Student: The target is a helix-turn-helix transcriptional regulator from Parasphingorhabdus sp.

Target sequence: MDIRLKLASNTRYYRERLGLSQEAIAVKIGADRAYVSLIERGKQNMTLVRLAELADALGVDATDLIATPQKPEQD

Starting nanobody, numbered sequentially along the chain: QVQLQESGGGLVQAGGSLRLSCAVSGSISDLYFLDWYRQAPGKQRELVASLLRFGRTAYADSVKGRFTITRDNAKNTVYLQMNSLKPEDTAVYYCHALLRDADTPYGVADYWGQGTQVTVSS

Tutor: All structures and binding changes here come from a model's predictions for each variant, not from measurements.

Student: Is changing the binder's Leu99 to Phe and Val108 to Thr likely to make it stickier?

Tutor: No, binding is likely unchanged. In CDR3, neither residue at 99 holds a steady contact, and Thr108 only grazes the target's Arg17 and Gly59, much as valine grazed Arg17. The starting design remains our reference.

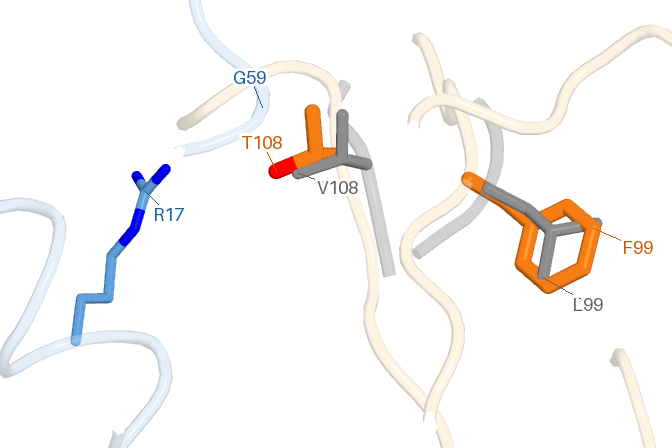
Val108 to Thr and Leu99 to Phe with target Arg17 and Gly59, showing old side chains in gray, new in orange and target residues in blue. Only one of the repeated predictions is pictured each time, with dashes for its possible hydrogen bonds; some don't hold up in repeat predictions, and the text doesn't count them.

Student: Would Phe33 to Pro, Arg53 to Asn and Phe54 to Leu count as affinity-maturing?

Tutor: No, predicted affinity erodes sharply. In CDR1, Phe33 rests against the target's Leu18, while proline meets its Ala57 instead. The binder's Tyr32 and Leu98 also lose the target's Gly59, and a new salt bridge from Arg100 to target Asp61 does not compensate. Losing the aromatic ring at 33 may matter, though the changes are not separated.

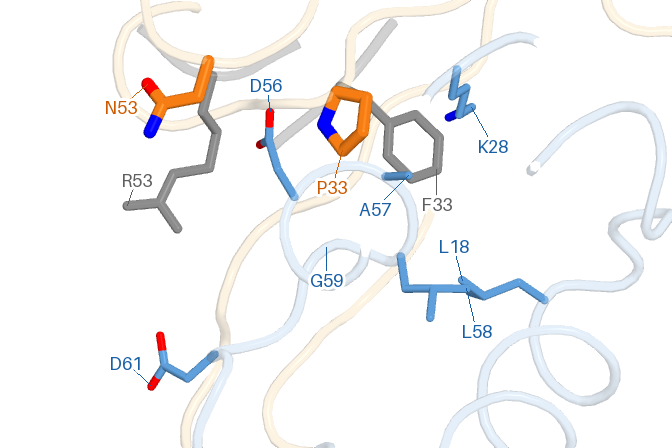
Phe33 to Pro and Arg53 to Asn, with target residues including Leu18, Ala57 and Gly59.

Student: Tell me whether Phe54 to Val and Tyr59 to Pro affect binding.

Tutor: They seem to: predicted binding weakens. The contacts do not explain it, since these CDR2 positions do little either way: 54 has no lasting partner, and 59 just brushes the target's Val27. Proline might strain the binder's backbone.

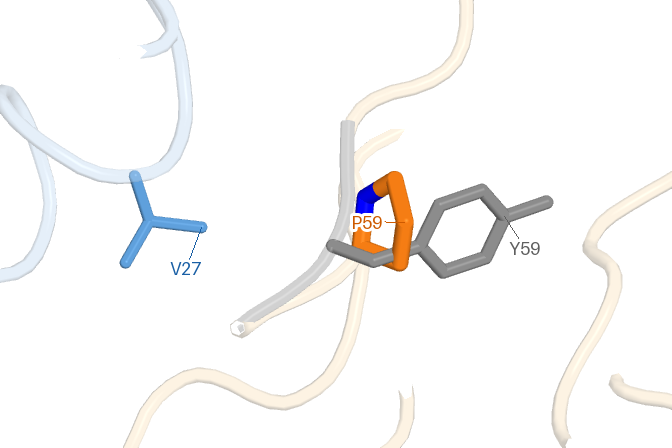
Tyr59 to Pro beside target Val27.

Student: Are Tyr32 to Arg, Leu98 to Val and Tyr106 to Phe likely to make the binder stickier?

Tutor: Yes, likely stickier, and this mutant becomes the reference. Arg32 keeps tyrosine's contact with the target's Gly59, adding a hydrogen bond to its Val60 backbone and a salt bridge to its Asp61. In CDR3, Phe106 lies against target Tyr13 and Tyr14, where tyrosine met Arg17. Val98 keeps target Leu18 but releases Gly59, and the binder's Phe33 shifts from Leu18 to Ala57 and Leu58. Charge pairing and aromatic contact could both contribute.

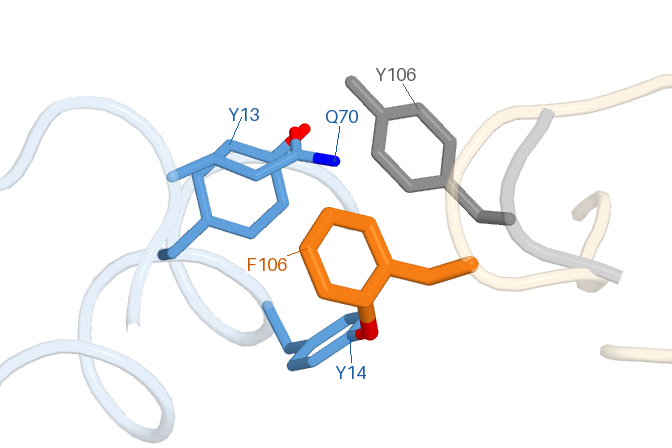
Tyr106 to Phe with target Tyr13, Tyr14 and Gln70, the old binder overlaid on the new pose.

Student: Would Arg32 to Trp, Asp35 to Glu and Pro105 to Leu mature affinity?

Tutor: No, computed affinity falls steeply. Trp32 lies against the target's Gly59 and Val60 but loses the hydrogen bond and the Asp61 salt bridge. Glu35 preserves aspartate's bridge to target Lys28, and Leu105 only skims target Gln70. The lost polar contacts at 32 are the clearest suspect.

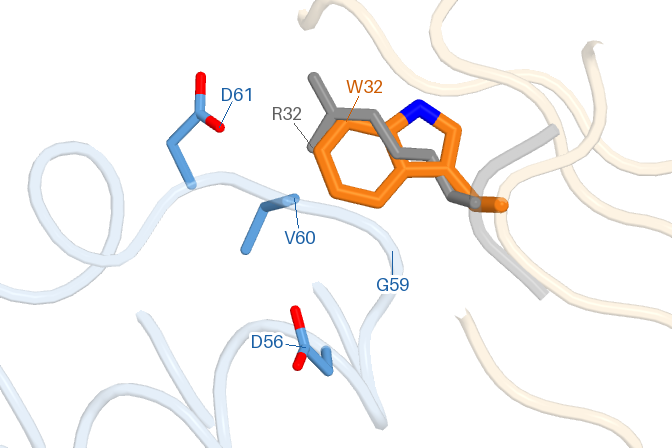
Arg32 to Trp with target Asp56, Gly59, Val60 and Asp61.

Student: Do Phe33 to Asp, Val98 to Phe and Asp110 to Trp affect binding?

Tutor: They seem to: predicted binding is far weaker, and the model cannot place the binder reliably. In the reference, Phe33 covers the target's Ala57, Leu58 and Gly59, while Val98 and Asp110 touch its Leu18. A charge on that nonpolar patch, or bulky rings crowding Leu18, could be responsible.

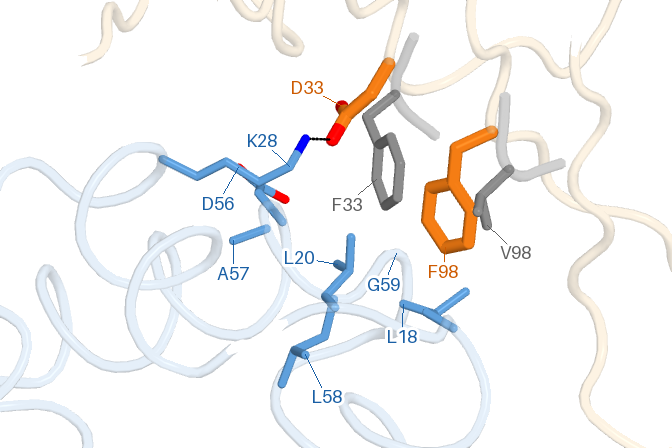
Phe33 to Asp and Val98 to Phe, with target residues including Leu18, Ala57, Leu58 and Gly59.

Student: Are Arg32 to Lys and Arg56 to Pro likely to make it stickier?

Tutor: No, likely much less sticky. Lys32 still touches the target's Gly59 but loses the bonds to Val60 and Asp61, so positive charge alone may not replace arginine's branched tip. In CDR2, Pro56 gives up the salt bridge from the binder's Arg56 to the target's Asp56. Either loss could contribute.

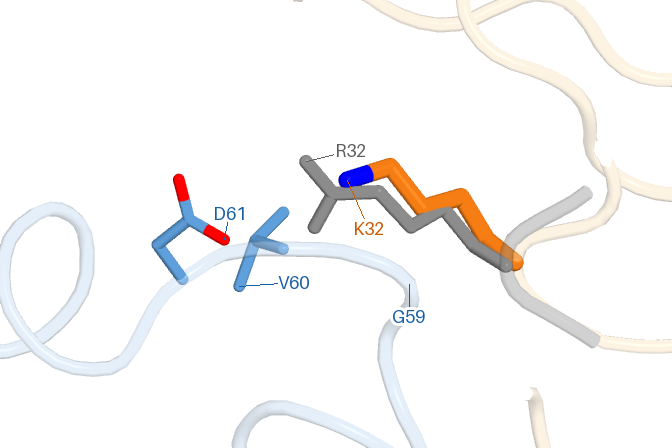
Arg32 to Lys with target Gly59, Val60 and Asp61.

Student: Would Ala58 to Tyr and Pro105 to Gln be affinity-maturing?

Tutor: No, modelled affinity erodes badly. Ala58 in CDR2 sits against the target's Val27 and Lys28. Tyrosine extends that to Ile29 and Gly30, and Gln105 gains a hydrogen bond to target Glu73. These added contacts do not explain the drop; perhaps the ring is too bulky, or proline helps shape CDR3.

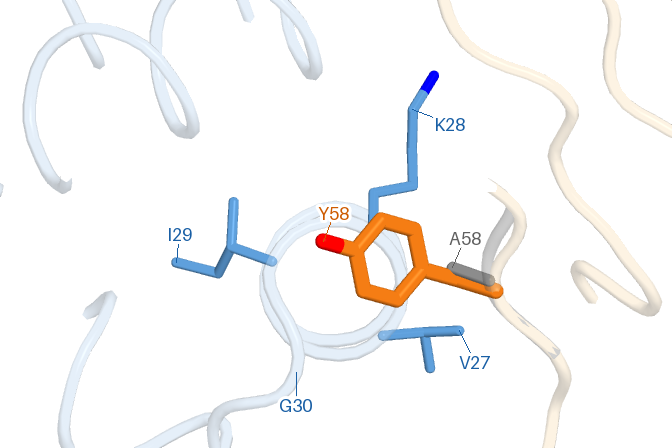
Ala58 to Tyr with target Val27, Lys28, Ile29 and Gly30.

Student: Tell me whether Arg32 to His, Arg53 to Asn and Ala58 to His affect binding.

Tutor: They seem to: predicted binding weakens greatly, with no dependable placement of the binder. In the reference, both arginines pair with the target's Asp61, and Arg53 also with its Asp56. Shorter, largely neutral side chains probably cannot replace them, and His58 adds bulk where alanine met target Val27 and Lys28.

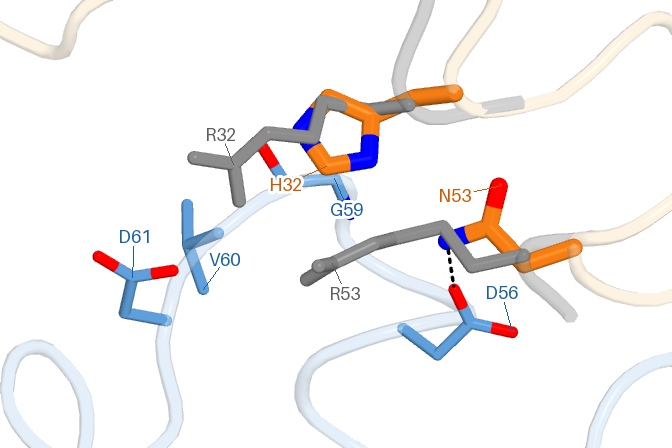
Arg32 to His and Arg53 to Asn with target Asp56, Gly59, Val60 and Asp61.

Student: Are Phe33 to Asp, Ala58 to Tyr and Val98 to Thr likely to add stickiness?

Tutor: No, the binder is likely far less sticky, and its position is again uncertain. Asp33 and Thr98 put polar groups where nonpolar ones met the target's Ala57, Leu58 and Leu18. Asp33 and Tyr58 each appear in an earlier mutant that fares poorly, but neither is seen alone.

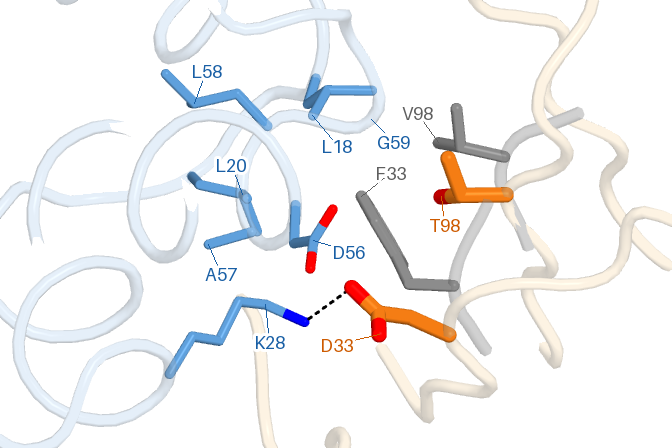
Phe33 to Asp and Val98 to Thr, with target residues including Leu18, Ala57 and Leu58.

Student: Would Arg32 to Tyr and Phe106 to Tyr mature affinity?

Tutor: No, predicted affinity erodes. Tyr32 touches the target's Gly59 and Val60 without arginine's polar bonds. Tyr106 gains a hydrogen bond to target Tyr13 and meets Arg17, but leaves Tyr14. Val98 is the only difference left from the start, so Arg32, Phe106 or both appear to matter to the earlier gain.

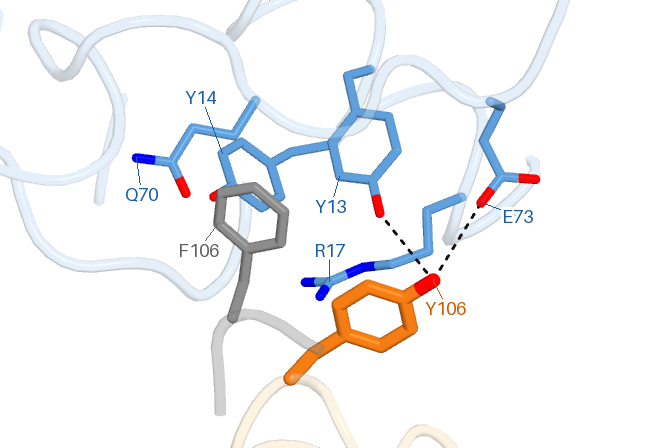
Phe106 to Tyr, with target residues including Tyr13, Tyr14 and Arg17.

Student: Do Phe54 to Tyr and Val108 to Leu affect binding?

Tutor: They seem to: predicted binding improves, and both enter the reference. Valine only grazes the target's Gly59 and Val60, whereas the longer Leu108 nestles against them and reaches Tyr14 and Leu18. Tyr54, like phenylalanine, merely brushes target Asp56. Meanwhile, Arg32 moves its hydrogen bond to the target's Gly59 backbone, and Arg53 loses its bridge to Asp56. Better filling of the hydrophobic patch is a plausible cause, though leucine is not isolated.

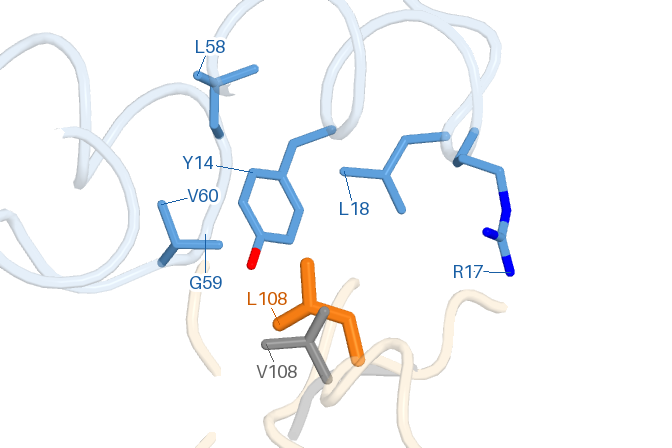
Val108 to Leu, with target residues including Tyr14, Leu18, Gly59 and Val60.

Student: Are Val98 to Leu and Arg100 to Tyr likely to make it stickier?

Tutor: No, likely less sticky. Leu98 keeps the target's Leu18 and adds Gly59, but Tyr100 has no steady partner, whereas arginine bridges to target Asp61 and Asp64. The binder's Arg32 and Arg56 lose their salt bridges too. Weaker charge pairing probably outweighs the added nonpolar contact.

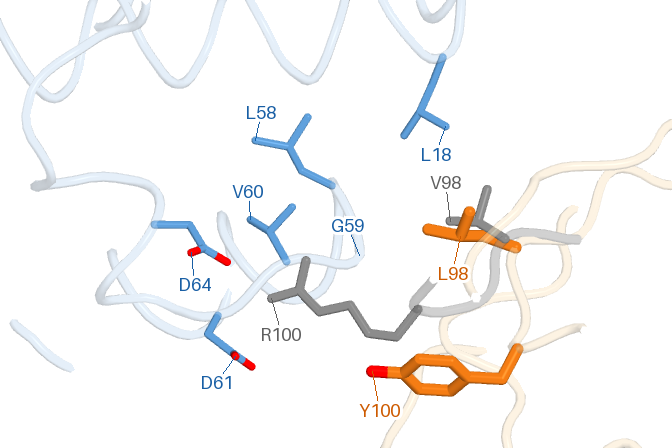
Val98 to Leu and Arg100 to Tyr, with target residues including Leu18, Gly59, Asp61 and Asp64.

Student: Would Leu99 to Phe, Ala102 to Ser and Thr104 to Val be affinity-maturing?

Tutor: No, computed affinity stays about flat, so the reference stands. None of these CDR3 positions engages the target steadily, before or after. Nearby shifts may cancel: Asp110 gains a salt bridge to target Arg17, for instance, while Phe106 loses target Leu18.

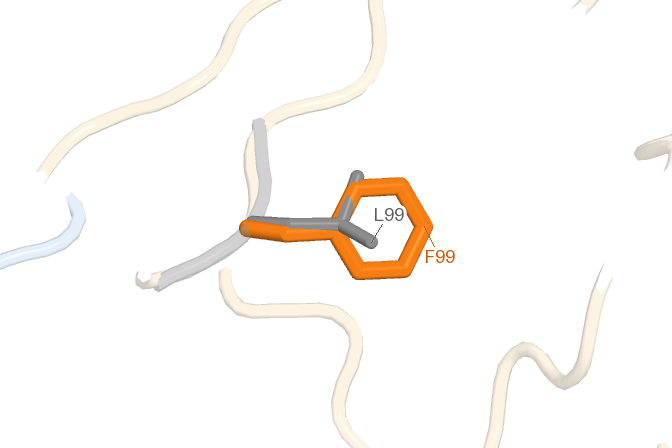
Leu99 to Phe, with no target residue near enough to draw.

Student: Tell me whether Phe106 to Tyr, Leu108 to Val and Asp110 to Glu affect binding.

Tutor: They seem to: predicted binding weakens. Val108 retreats from the target's Tyr14, Leu18 and Val60, leaving a faint touch on Gly59. Tyr106 keeps its aromatic neighbors but trades target Leu18 for Gln70, while Glu110 meets Leu18 as aspartate does. Thinner coverage of the hydrophobic patch may be the cost.

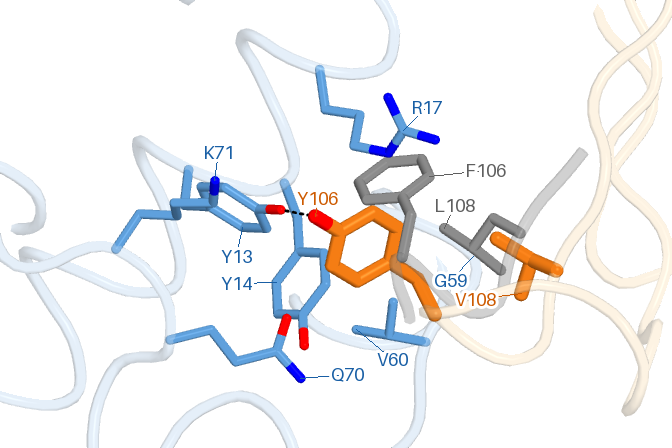
Phe106 to Tyr and Leu108 to Val, with target residues including Tyr13, Tyr14, Gly59 and Val60.

Student: Are Ser29 to Phe and Ala102 to Ser likely to add stickiness?

Tutor: No, binding is likely unchanged. Neither position, in CDR1 and CDR3 respectively, has a lasting target contact with either side chain. Elsewhere, Phe33 gains the target's Leu18 as Val98 loses it, and Arg32 drops its hydrogen bond, with no evident net effect.

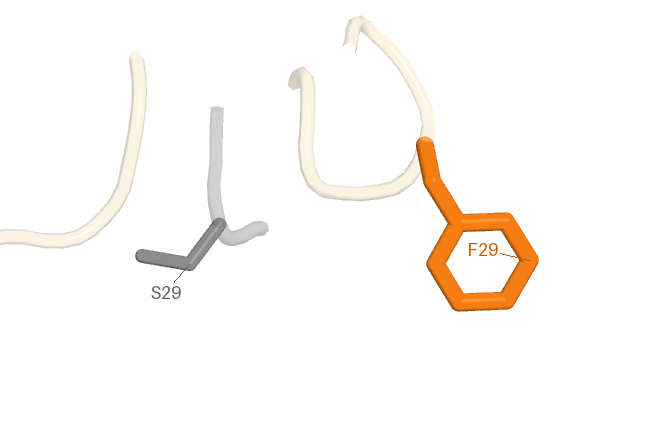
Ser29 to Phe, the old binder overlaid on the new pose, with no target residue near enough to draw.

Student: Would Ile28 to Met and Asp103 to Ser mature affinity?

Tutor: No, predicted affinity holds about level. Old and new residues alike lack steady target contacts, which may be why even removing a charge from CDR3 is tolerated.

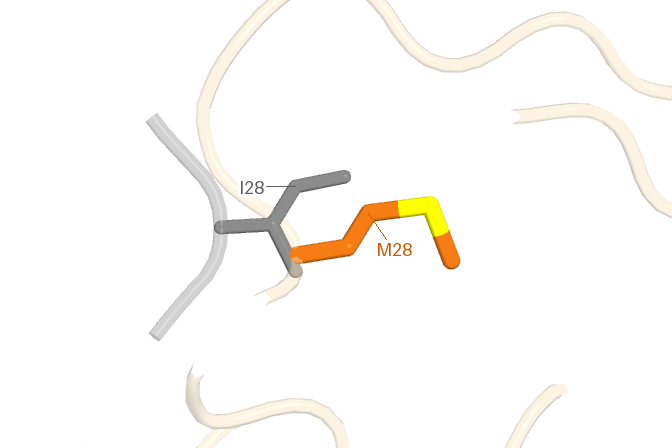
Ile28 to Met, with no target residue near enough to draw.

Student: Do Leu52 to Ala and Arg56 to Leu affect binding?

Tutor: They seem to: modelled binding weakens. Leu56 cannot form arginine's salt bridge to the target's Asp56, and Ala52 gives up leucine's light touches on target Lys28 and Ala57. As with proline at 56, the missing bridge is a reasonable suspect.

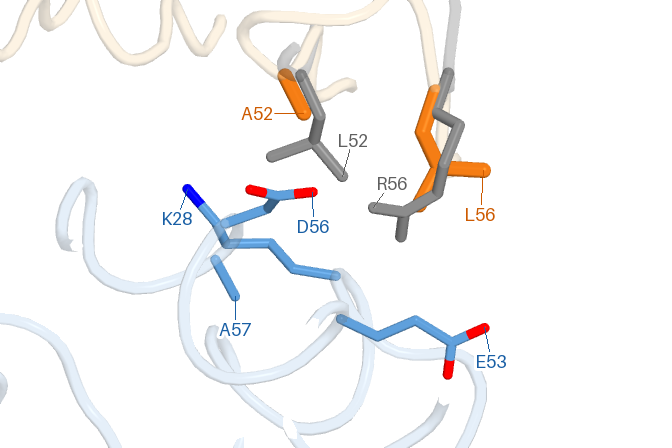
Arg56 to Leu and Leu52 to Ala with target Lys28, Glu53, Asp56 and Ala57.

Student: Are Phe106 to Tyr and Leu108 to Val likely to make the binder stickier?

Tutor: No, likely less sticky. Both positions lose the target's Tyr14 and Leu18: Tyr106 retains only Tyr13 and Arg17, and Val108 just skims Gly59 and Val60. This pair therefore lowers predicted binding even without Glu110, probably by uncovering the hydrophobic patch.

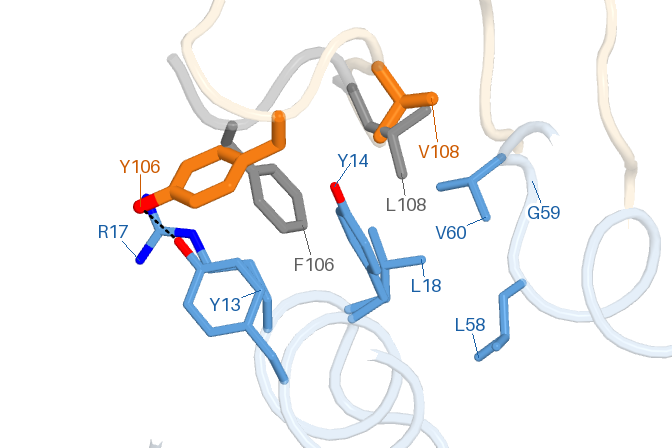
Phe106 to Tyr and Leu108 to Val, with target residues including Tyr13, Tyr14, Arg17 and Leu18.

Student: Which design comes out best overall?

Tutor: The current reference, carrying Tyr32 to Arg, Phe54 to Tyr, Leu98 to Val, Tyr106 to Phe and Val108 to Leu. It is predicted to bind better than the start, with a confidently modelled interface.

Its sequence is: QVQLQESGGGLVQAGGSLRLSCAVSGSISDLRFLDWYRQAPGKQRELVASLLRYGRTAYADSVKGRFTITRDNAKNTVYLQMNSLKPEDTAVYYCHAVLRDADTPFGLADYWGQGTQVTVSS

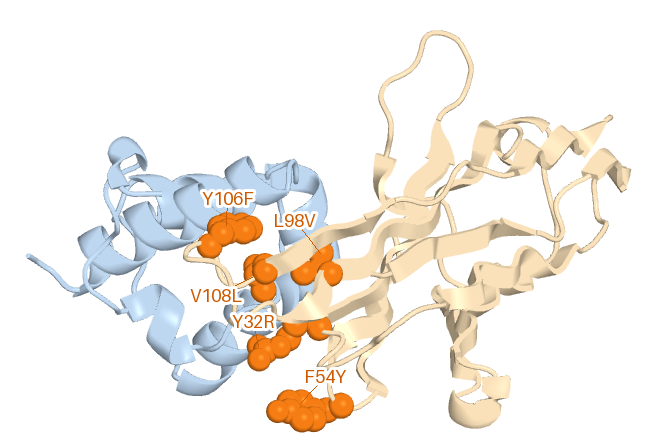
The final complex, with the target pale blue, the binder pale orange and side chains differing from the start as orange spheres.

Student: What does this target want from a binder?

Tutor: The predictions favor nonpolar coverage flanked by paired charges. The binder's Phe106 and Leu108 cover the target's Tyr14 and Leu18, with the ring also reaching Tyr13 and Arg17, and leucine reaching Gly59 and Val60. Val98 and Asp110 adjoin Leu18, while Phe33 covers target Ala57, Leu58 and Gly59.

The target's acidic residues favor arginines: Arg32, Arg53 and Arg100 at Asp61, Arg100 also at Asp64, and Arg56 at Asp56. The target's Lys28 pairs with the binder's Asp35 and is flanked by Ser50, a small Ala58 and framework Leu47.

Since the changes come in groups, individual preferences remain inferences. Still, the predictions argue against replacing those arginines, even with lysine at 32, and against aspartate or proline at 33, rings at 58, or tyrosine at 106 combined with valine at 108. The changes tried at binder positions 28, 29, 99 and 102 to 104, which lack steady target contacts, make little predicted difference.